# Editing a nanobody against a GyrI-like domain-containing protein

Target, a GyrI-like domain-containing protein: MKAEFQISDPVRVHLKDTPVMFMRASADSSEAIQQAWARFEAAVGLKGRRFFGSFDNSSREYRVCTELKEADDPRSLGCEAGTLPGGAYLRARLQGEPPAVYDQIPAAVGELLKRSVSDESRPTIEFYRSRNVIDVLLPIS

Starting nanobody, numbered sequentially: DVQLVESGGGLVQPGGSLRLSCAASESISSANIFAWYRQGPGEQRELVAVIIYADRTYYADSVKGRFTISRDNAKNMVYLLMSNLRPEDTAVYYCNRNGIPPWGQGTQVTVSS

Computed backbone of the complex, before any changes:
């Protein structure tokens, strides 16, 4: 049994507010989140897009997000418009082969927790930078 | 502020099982990240398991397949089910929200014949 992935040392980063369109997962279980991704990708398409998962602690709401482009019409795609909040985050960069790499997101969270506590007023963010690279972002004060 | 208290440790023979409990002083339904750590004599605290969201988990290689982390928001509990225990699992076990102090007193697990 082998797992091939790498998690970078955490780095403090400052993000700008990012306009997005999104759909909500029906629950925060893995199955509901996977179903939300499938529905969202079918609606918005994969080409030329960057994708984010976000989790709001107070409502326990997982959102599947893509950066809002000028030509997008979220309502026509069954999406809502919103903003991923900016500010200070602690970032761990997870690298590996999909789909196995997705199972390592909690490991990346574990590395972040060694360095800081979460600012629970803002979401935890999963930034799918490329096929093999996920930035896991923990909001911090 | 959520306070966490560990319990359920004890003396067990190799191959045995224990379920550790982590009781929260307040509702945990708003918290998305919990972890179990352990610390053996003279060792640094090491991460054992993480749960994020409802059911996304990670386990250290040394415990994968033998330990299961879970949460029960209705009871304000986080659990670590440990099976097929080995002497090297002997440690004080801590649960934690966010991985940073304050740490609780922990619960001792001792695996020996």

The structures and binding effects described here are predicted, not measured.

## Trial 1: Asn32 to Phe, Tyr53 to Arg, Gly99 to Asn

What happens with an edit in each of the binder's CDR loops?

Result: Predicted affinity falls sharply, and no reliable pose emerges. Originally, Asn32 hydrogen-bonds to target Asn57 and Thr124, while Tyr53 lies against target Asp28, Phe55 and Tyr62. Disrupting these contacts may matter, but no edit is isolated. The starting design remains the template.

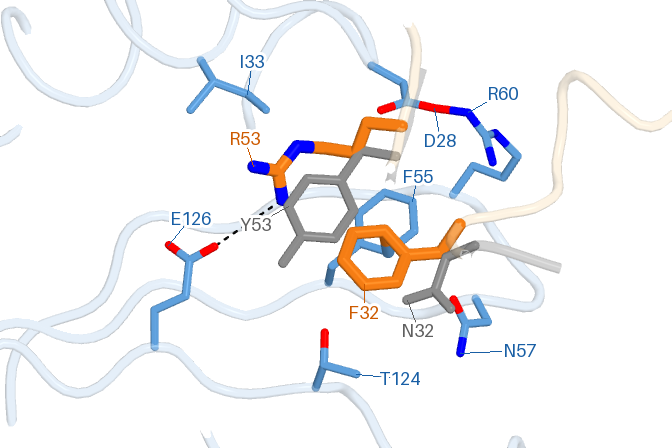
Tyr53 to Arg and Asn32 to Phe (old side chains gray, new orange), with target Phe55, Asn57 and Glu126 (blue). Each close-up shows one of several predicted models, with close polar atoms joined by dashes; the discussion ignores those that don't recur across predictions.

## Trial 2: Ile100 to Asn

How does a polar side chain fare at this CDR3 position?

Result: The edit is expected to help, and it joins the template. Both side chains rest on target Val117, so contacts leave the gain unexplained.

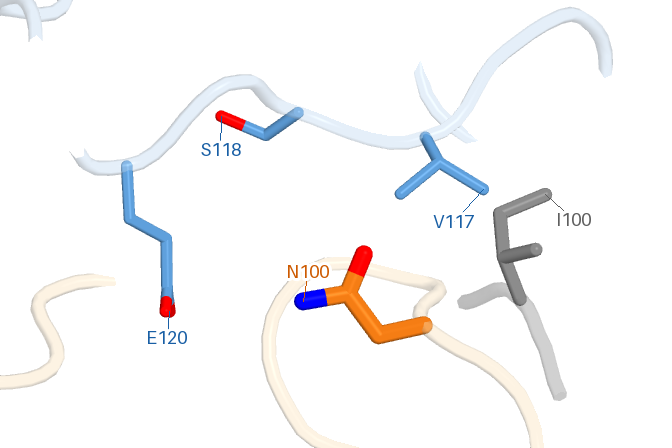
Ile100 to Asn near target Val117 and Glu120, with the old binder overlaid on the new pose.

## Trial 3: Ile33 to Leu, Gly99 to Ser

What follows from moving a side-chain branch in CDR1 and adding a hydroxyl in CDR3?

Result: The variant is predicted to bind more weakly, so the template stands. Leu33 keeps isoleucine's contact with target Val109 and adds Leu113, whose backbone hydrogen-bonds to binder Ser99. Extra contacts need not mean a better fit.

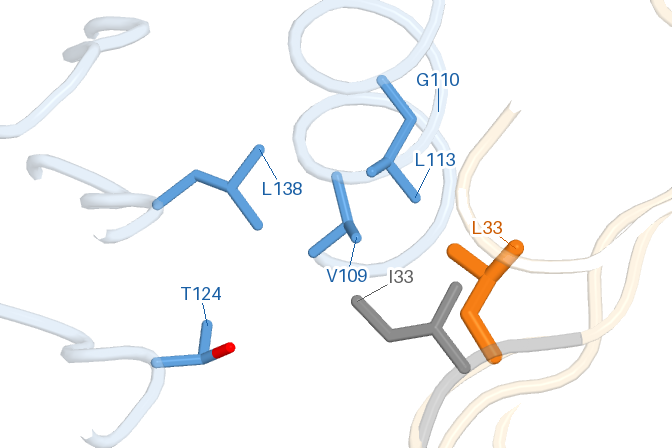
Ile33 to Leu, with target Val109 and Leu113.

## Trial 4: Ile33 to Leu

What does leucine do alone?

Result: It is expected to hurt badly and is dropped. Packing moves from target Val109 to Leu113, and isoleucine's branching near the backbone may suit this hydrophobic surface better. The milder loss in trial 3 suggests that Ser99 partly compensates there.

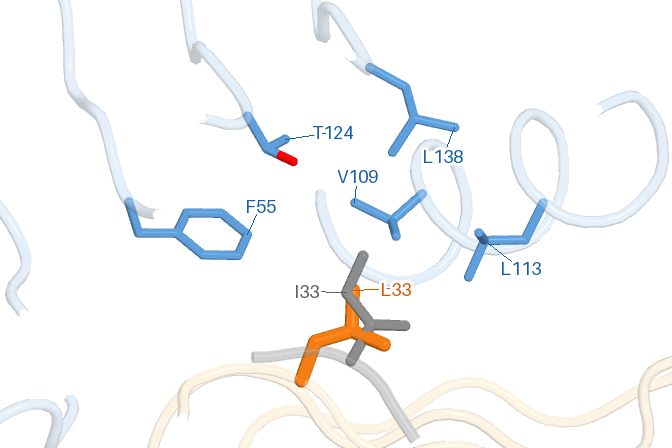
Ile33 to Leu, with target Phe55, Val109 and Leu113.

## Trial 5: Ser30 to Gly, Asn32 to Gly, Asn100 to Arg

How do two CDR1 glycines combine with a positive charge in CDR3?

Result: Predicted affinity is about level, and the template stays. Gly32 hydrogen-bonds to target Asn57 through its backbone but gives up target Phe55 and Thr124. Arg100 adds a salt bridge to target Glu120. Gains and losses may cancel.

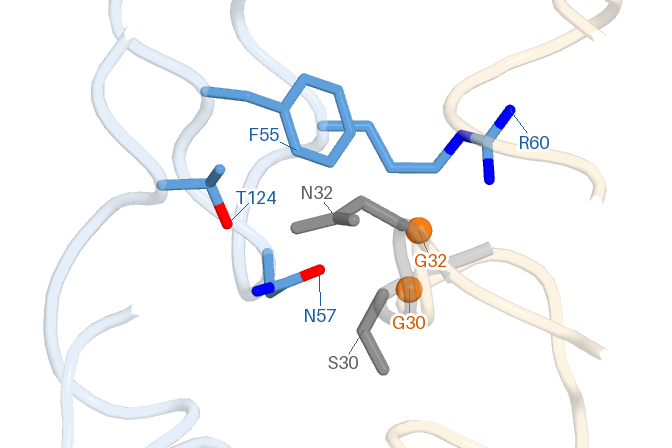
Asn32 to Gly and Ser30 to Gly, with target Phe55, Asn57 and Thr124.

## Trial 6: Ser30 to Gly, Ala31 to Ile

What if one CDR1 residue shrinks while its neighbor grows?

Result: The pair is computed to be roughly neutral and is not kept. Ile31 lies against target Arg60, replacing Ala31's backbone hydrogen bond to it. Binder position 30 only grazes the target either way.

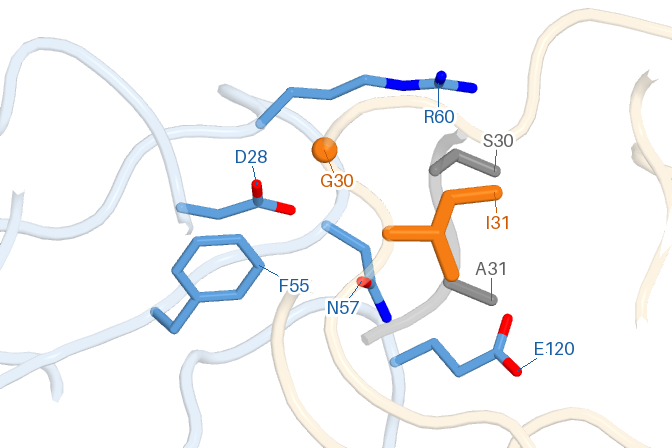
Ala31 to Ile and Ser30 to Gly, with target Asp28, Asn57 and Arg60.

## Trial 7: Ser29 to Asn, Ser30 to Gly, Asp55 to Leu

What comes of replacing two CDR1 serines and a CDR2 acid?

Result: Predicted affinity falls, leaving the template unchanged. Asn29 preserves the backbone hydrogen bond to target Arg60. Asp55 hydrogen-bonds to the backbone and side chain of target Ser30, whereas nonpolar Leu55 finds no lasting partner. That loss may contribute, though it is not tested alone.

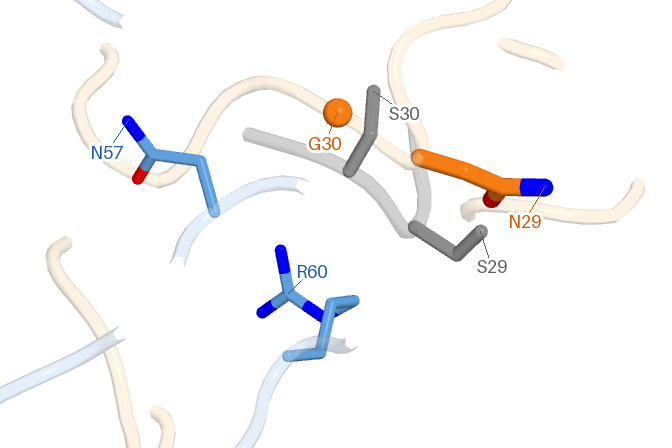
Ser29 to Asn and Ser30 to Gly, with target Asn57 and Arg60.

## Trial 8: Ser30 to Gly, Asn32 to Gly, Asn98 to Gly

What is the effect of removing three side chains across CDR1 and CDR3?

Result: Predicted affinity rises, and all three edits enter the template. The pose shifts, and the backbones of Gly30, Gly32 and Gly98 hydrogen-bond to target Asp28, Asn57 and the Ser118 backbone, respectively. Asn98's hydrogen bond to target Glu120 goes, while binder Ile33 gains target Phe55 and binder Val50 gains target Leu113.

Glycine may let the loops settle closer. Trial 5 shares the CDR1 edits, which hints at a role for Gly98, but its Arg100 clouds the comparison.

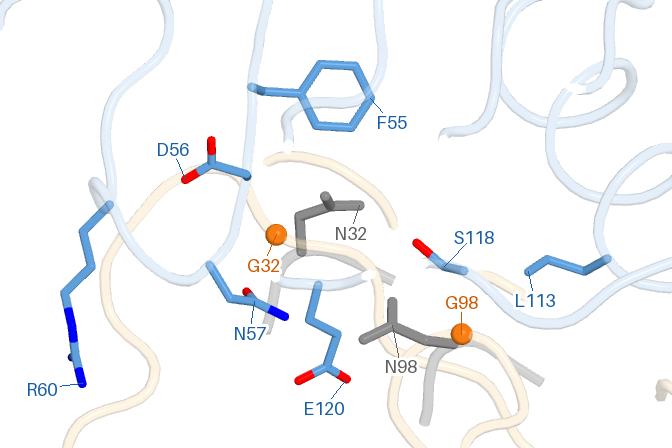
Asn98 to Gly and Asn32 to Gly, with target Asn57, Ser118 and Glu120.

## Trial 9: Ala31 to Tyr, Ile52 to Thr, Thr57 to Ile

How does an aromatic ring in CDR1 fare alongside two CDR2 swaps?

Result: The set is computed to be strongly unfavorable, yields no trustworthy pose and is dropped. In the template, Ala31 sits against target Phe55 and Tyr62, Ile52 meets target Phe55, Ile105, Pro106 and Val109, and Thr57 is peripheral. Tyrosine might crowd its site, or threonine might cover the hydrophobic patch poorly.

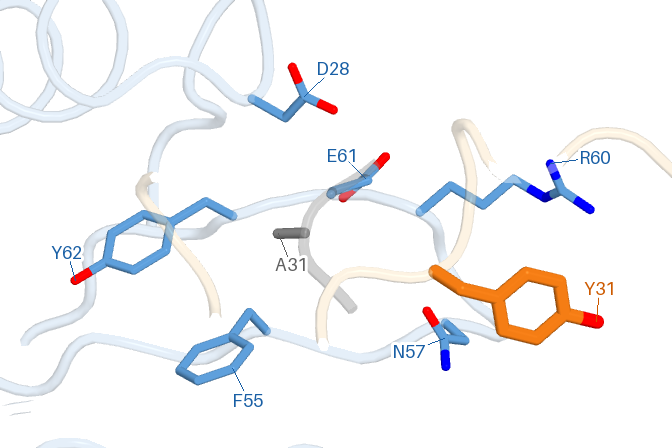
Ala31 to Tyr overlaid on the template's pose, with target Phe55, Arg60 and Tyr62.

## Trial 10: Ile33 to Phe

What does a larger hydrophobic residue do here?

Result: The design is predicted to bind more weakly, so Ile33 stays. Phe33 retains target Phe55 but trades Val109 for Leu113 and Leu138. As with leucine, shape seems to matter beyond hydrophobicity.

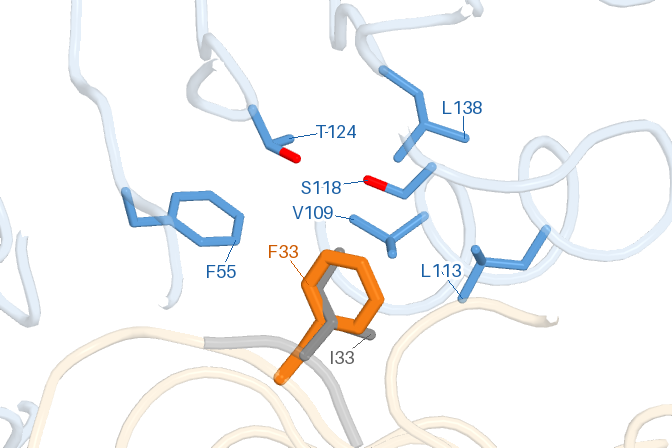
Ile33 to Phe, with target Phe55, Val109, Leu113 and Leu138.

## Trial 11: Ala31 to Ile, Pro101 to Ala

What happens when CDR1 gains bulk and CDR3 loses a proline?

Result: This variant is predicted to bind more tightly and becomes the template. Ile31 rests on target Asn57 and Arg60 instead of alanine's partners, Phe55 and Tyr62, and binder Ser29 regains a backbone hydrogen bond to target Arg60. Position 101 has no stable target contact before or after, but could affect loop shape. Neither edit can take sole credit.

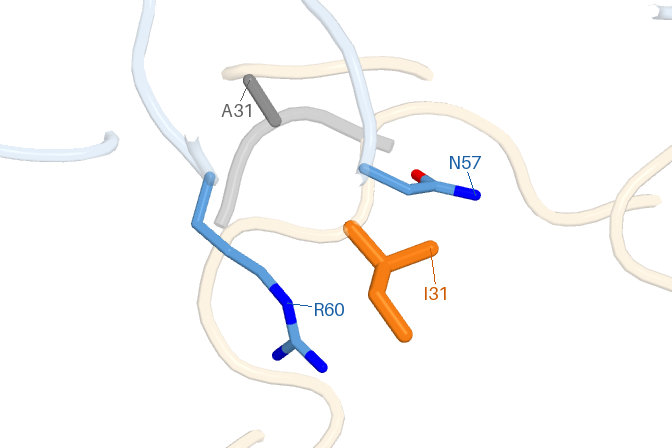
Ala31 to Ile near target Asn57 and Arg60, with the old binder overlaid on the new pose.

## Trial 12: Ile28 to Met, Ile33 to Leu, Gly98 to Arg

How do two hydrophobic CDR1 swaps combine with a CDR3 arginine?

Result: Predicted affinity falls steeply, and the template holds. Met28 stays peripheral, and Leu33 again reaches target Leu113. Arg98 loses glycine's backbone hydrogen bond to target Ser118 without forming a salt bridge to nearby Glu120. Since Leu33 alone is costly in trial 4, arginine's share is uncertain.

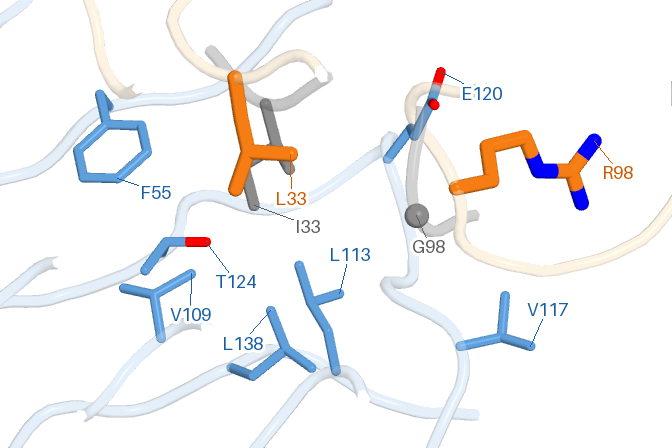
Gly98 to Arg and Ile33 to Leu, with target Phe55, Leu113 and Glu120.

## Trial 13: Gly99 to Asn

What does an amide do at this CDR3 position?

Result: The edit is expected to hurt and is left out. Gly99 only brushes the target, whereas Asn99 hydrogen-bonds to the backbone of target Ser116. The contacts do not explain the decline, though loop strain is possible.

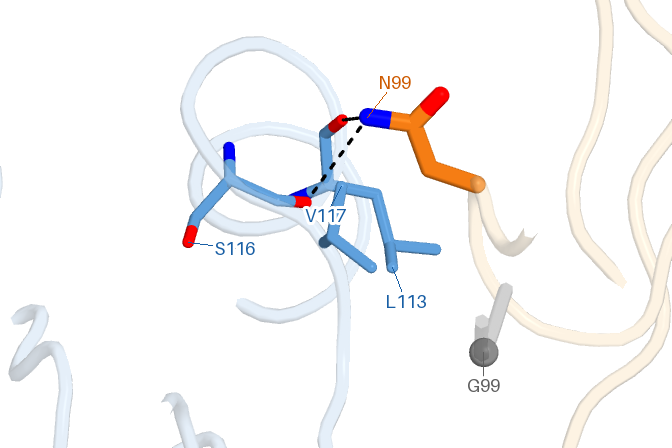
Gly99 to Asn near target Ser116 and Val117, with the old binder overlaid on the new pose.

## Trial 14: Gly30 to Gln, Arg97 to Gln

What follows from placing glutamine in both CDR1 and CDR3?

Result: The variant is predicted to bind far more weakly and is discarded. Neutral Gln97 cannot keep arginine's salt bridge to target Glu120, and Gln30 makes only glancing contact. The pose shifts, taking binder Ile31 off target Asn57 and Arg60. Either edit could be responsible.

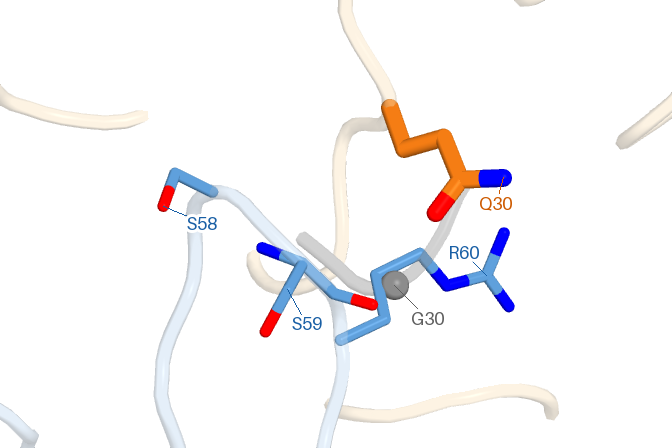
Gly30 to Gln near target Ser58, Ser59 and Arg60, with the old binder overlaid on the new pose.

## Trial 15: Ser27 to Trp

How does a large aromatic residue fare early in CDR1?

Result: It is computed to be highly unfavorable, so Ser27 stays. Serine's backbone hydrogen bond to target Arg60 disappears, and tryptophan merely skims target Glu120. In the shifted pose, binder Ile31, Leu47 and Val50 lose their packing against target Arg60, Lys114 and Leu113, respectively. The ring may be too bulky for the template's arrangement.

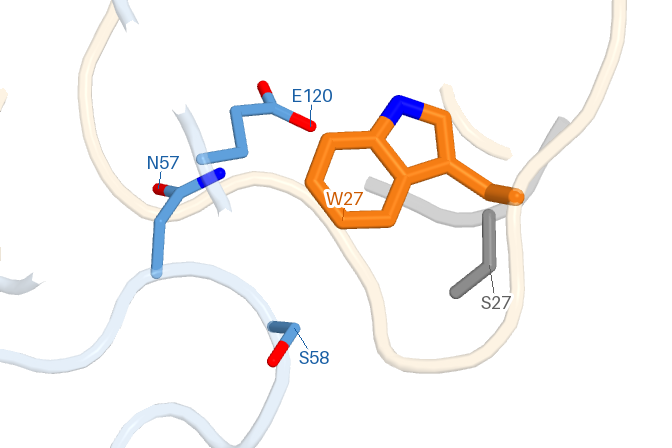
Ser27 to Trp with target Asn57, Ser58 and Glu120, the old binder overlaid on the new pose.

## The final design and what the target wants

The best design comes from trial 11 and is predicted to bind far more tightly than the start, with a confidently modelled interface. It carries Ser30 to Gly, Ala31 to Ile, Asn32 to Gly, Asn98 to Gly, Ile100 to Asn and Pro101 to Ala.

Final sequence: DVQLVESGGGLVQPGGSLRLSCAASESISGIGIFAWYRQGPGEQRELVAVIIYADRTYYADSVKGRFTISRDNAKNMVYLLMSNLRPEDTAVYYCNRGGNAPWGQGTQVTVSS

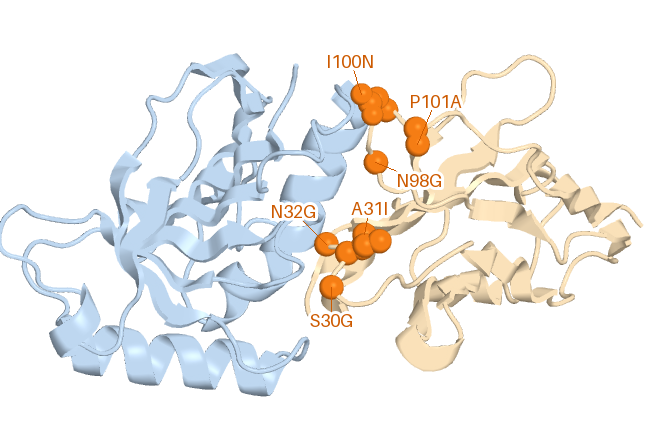
The final complex, with the target pale blue, the binder pale orange and side chains that differ from the start as orange spheres.

The predictions favor a hydrophobic center. Binder Ile33 and Tyr53 meet target Phe55, while binder Leu47, Val50, Ile52 and Tyr58 cover the target helix from Pro106 to Lys114.

Around it, they favor backbone hydrogen bonds from small residues: Ser27 and Ser29 to target Arg60, Gly32 to target Asn57, and Gly98 to target Ser118. Binder Ile31 adds packing against target Asn57 and Arg60, and binder Arg71 and Arg97 pair with target Asp28 and Glu120. Asparagine is preferred to isoleucine at binder position 100, while the other retained edits are supported only in combination.

The predictions argue against leucine or phenylalanine at binder position 33, tryptophan at 27 and asparagine at 99. Less directly, they discourage combinations that replace the binder's Ile52, Tyr53, Asp55, Arg97 or Gly98.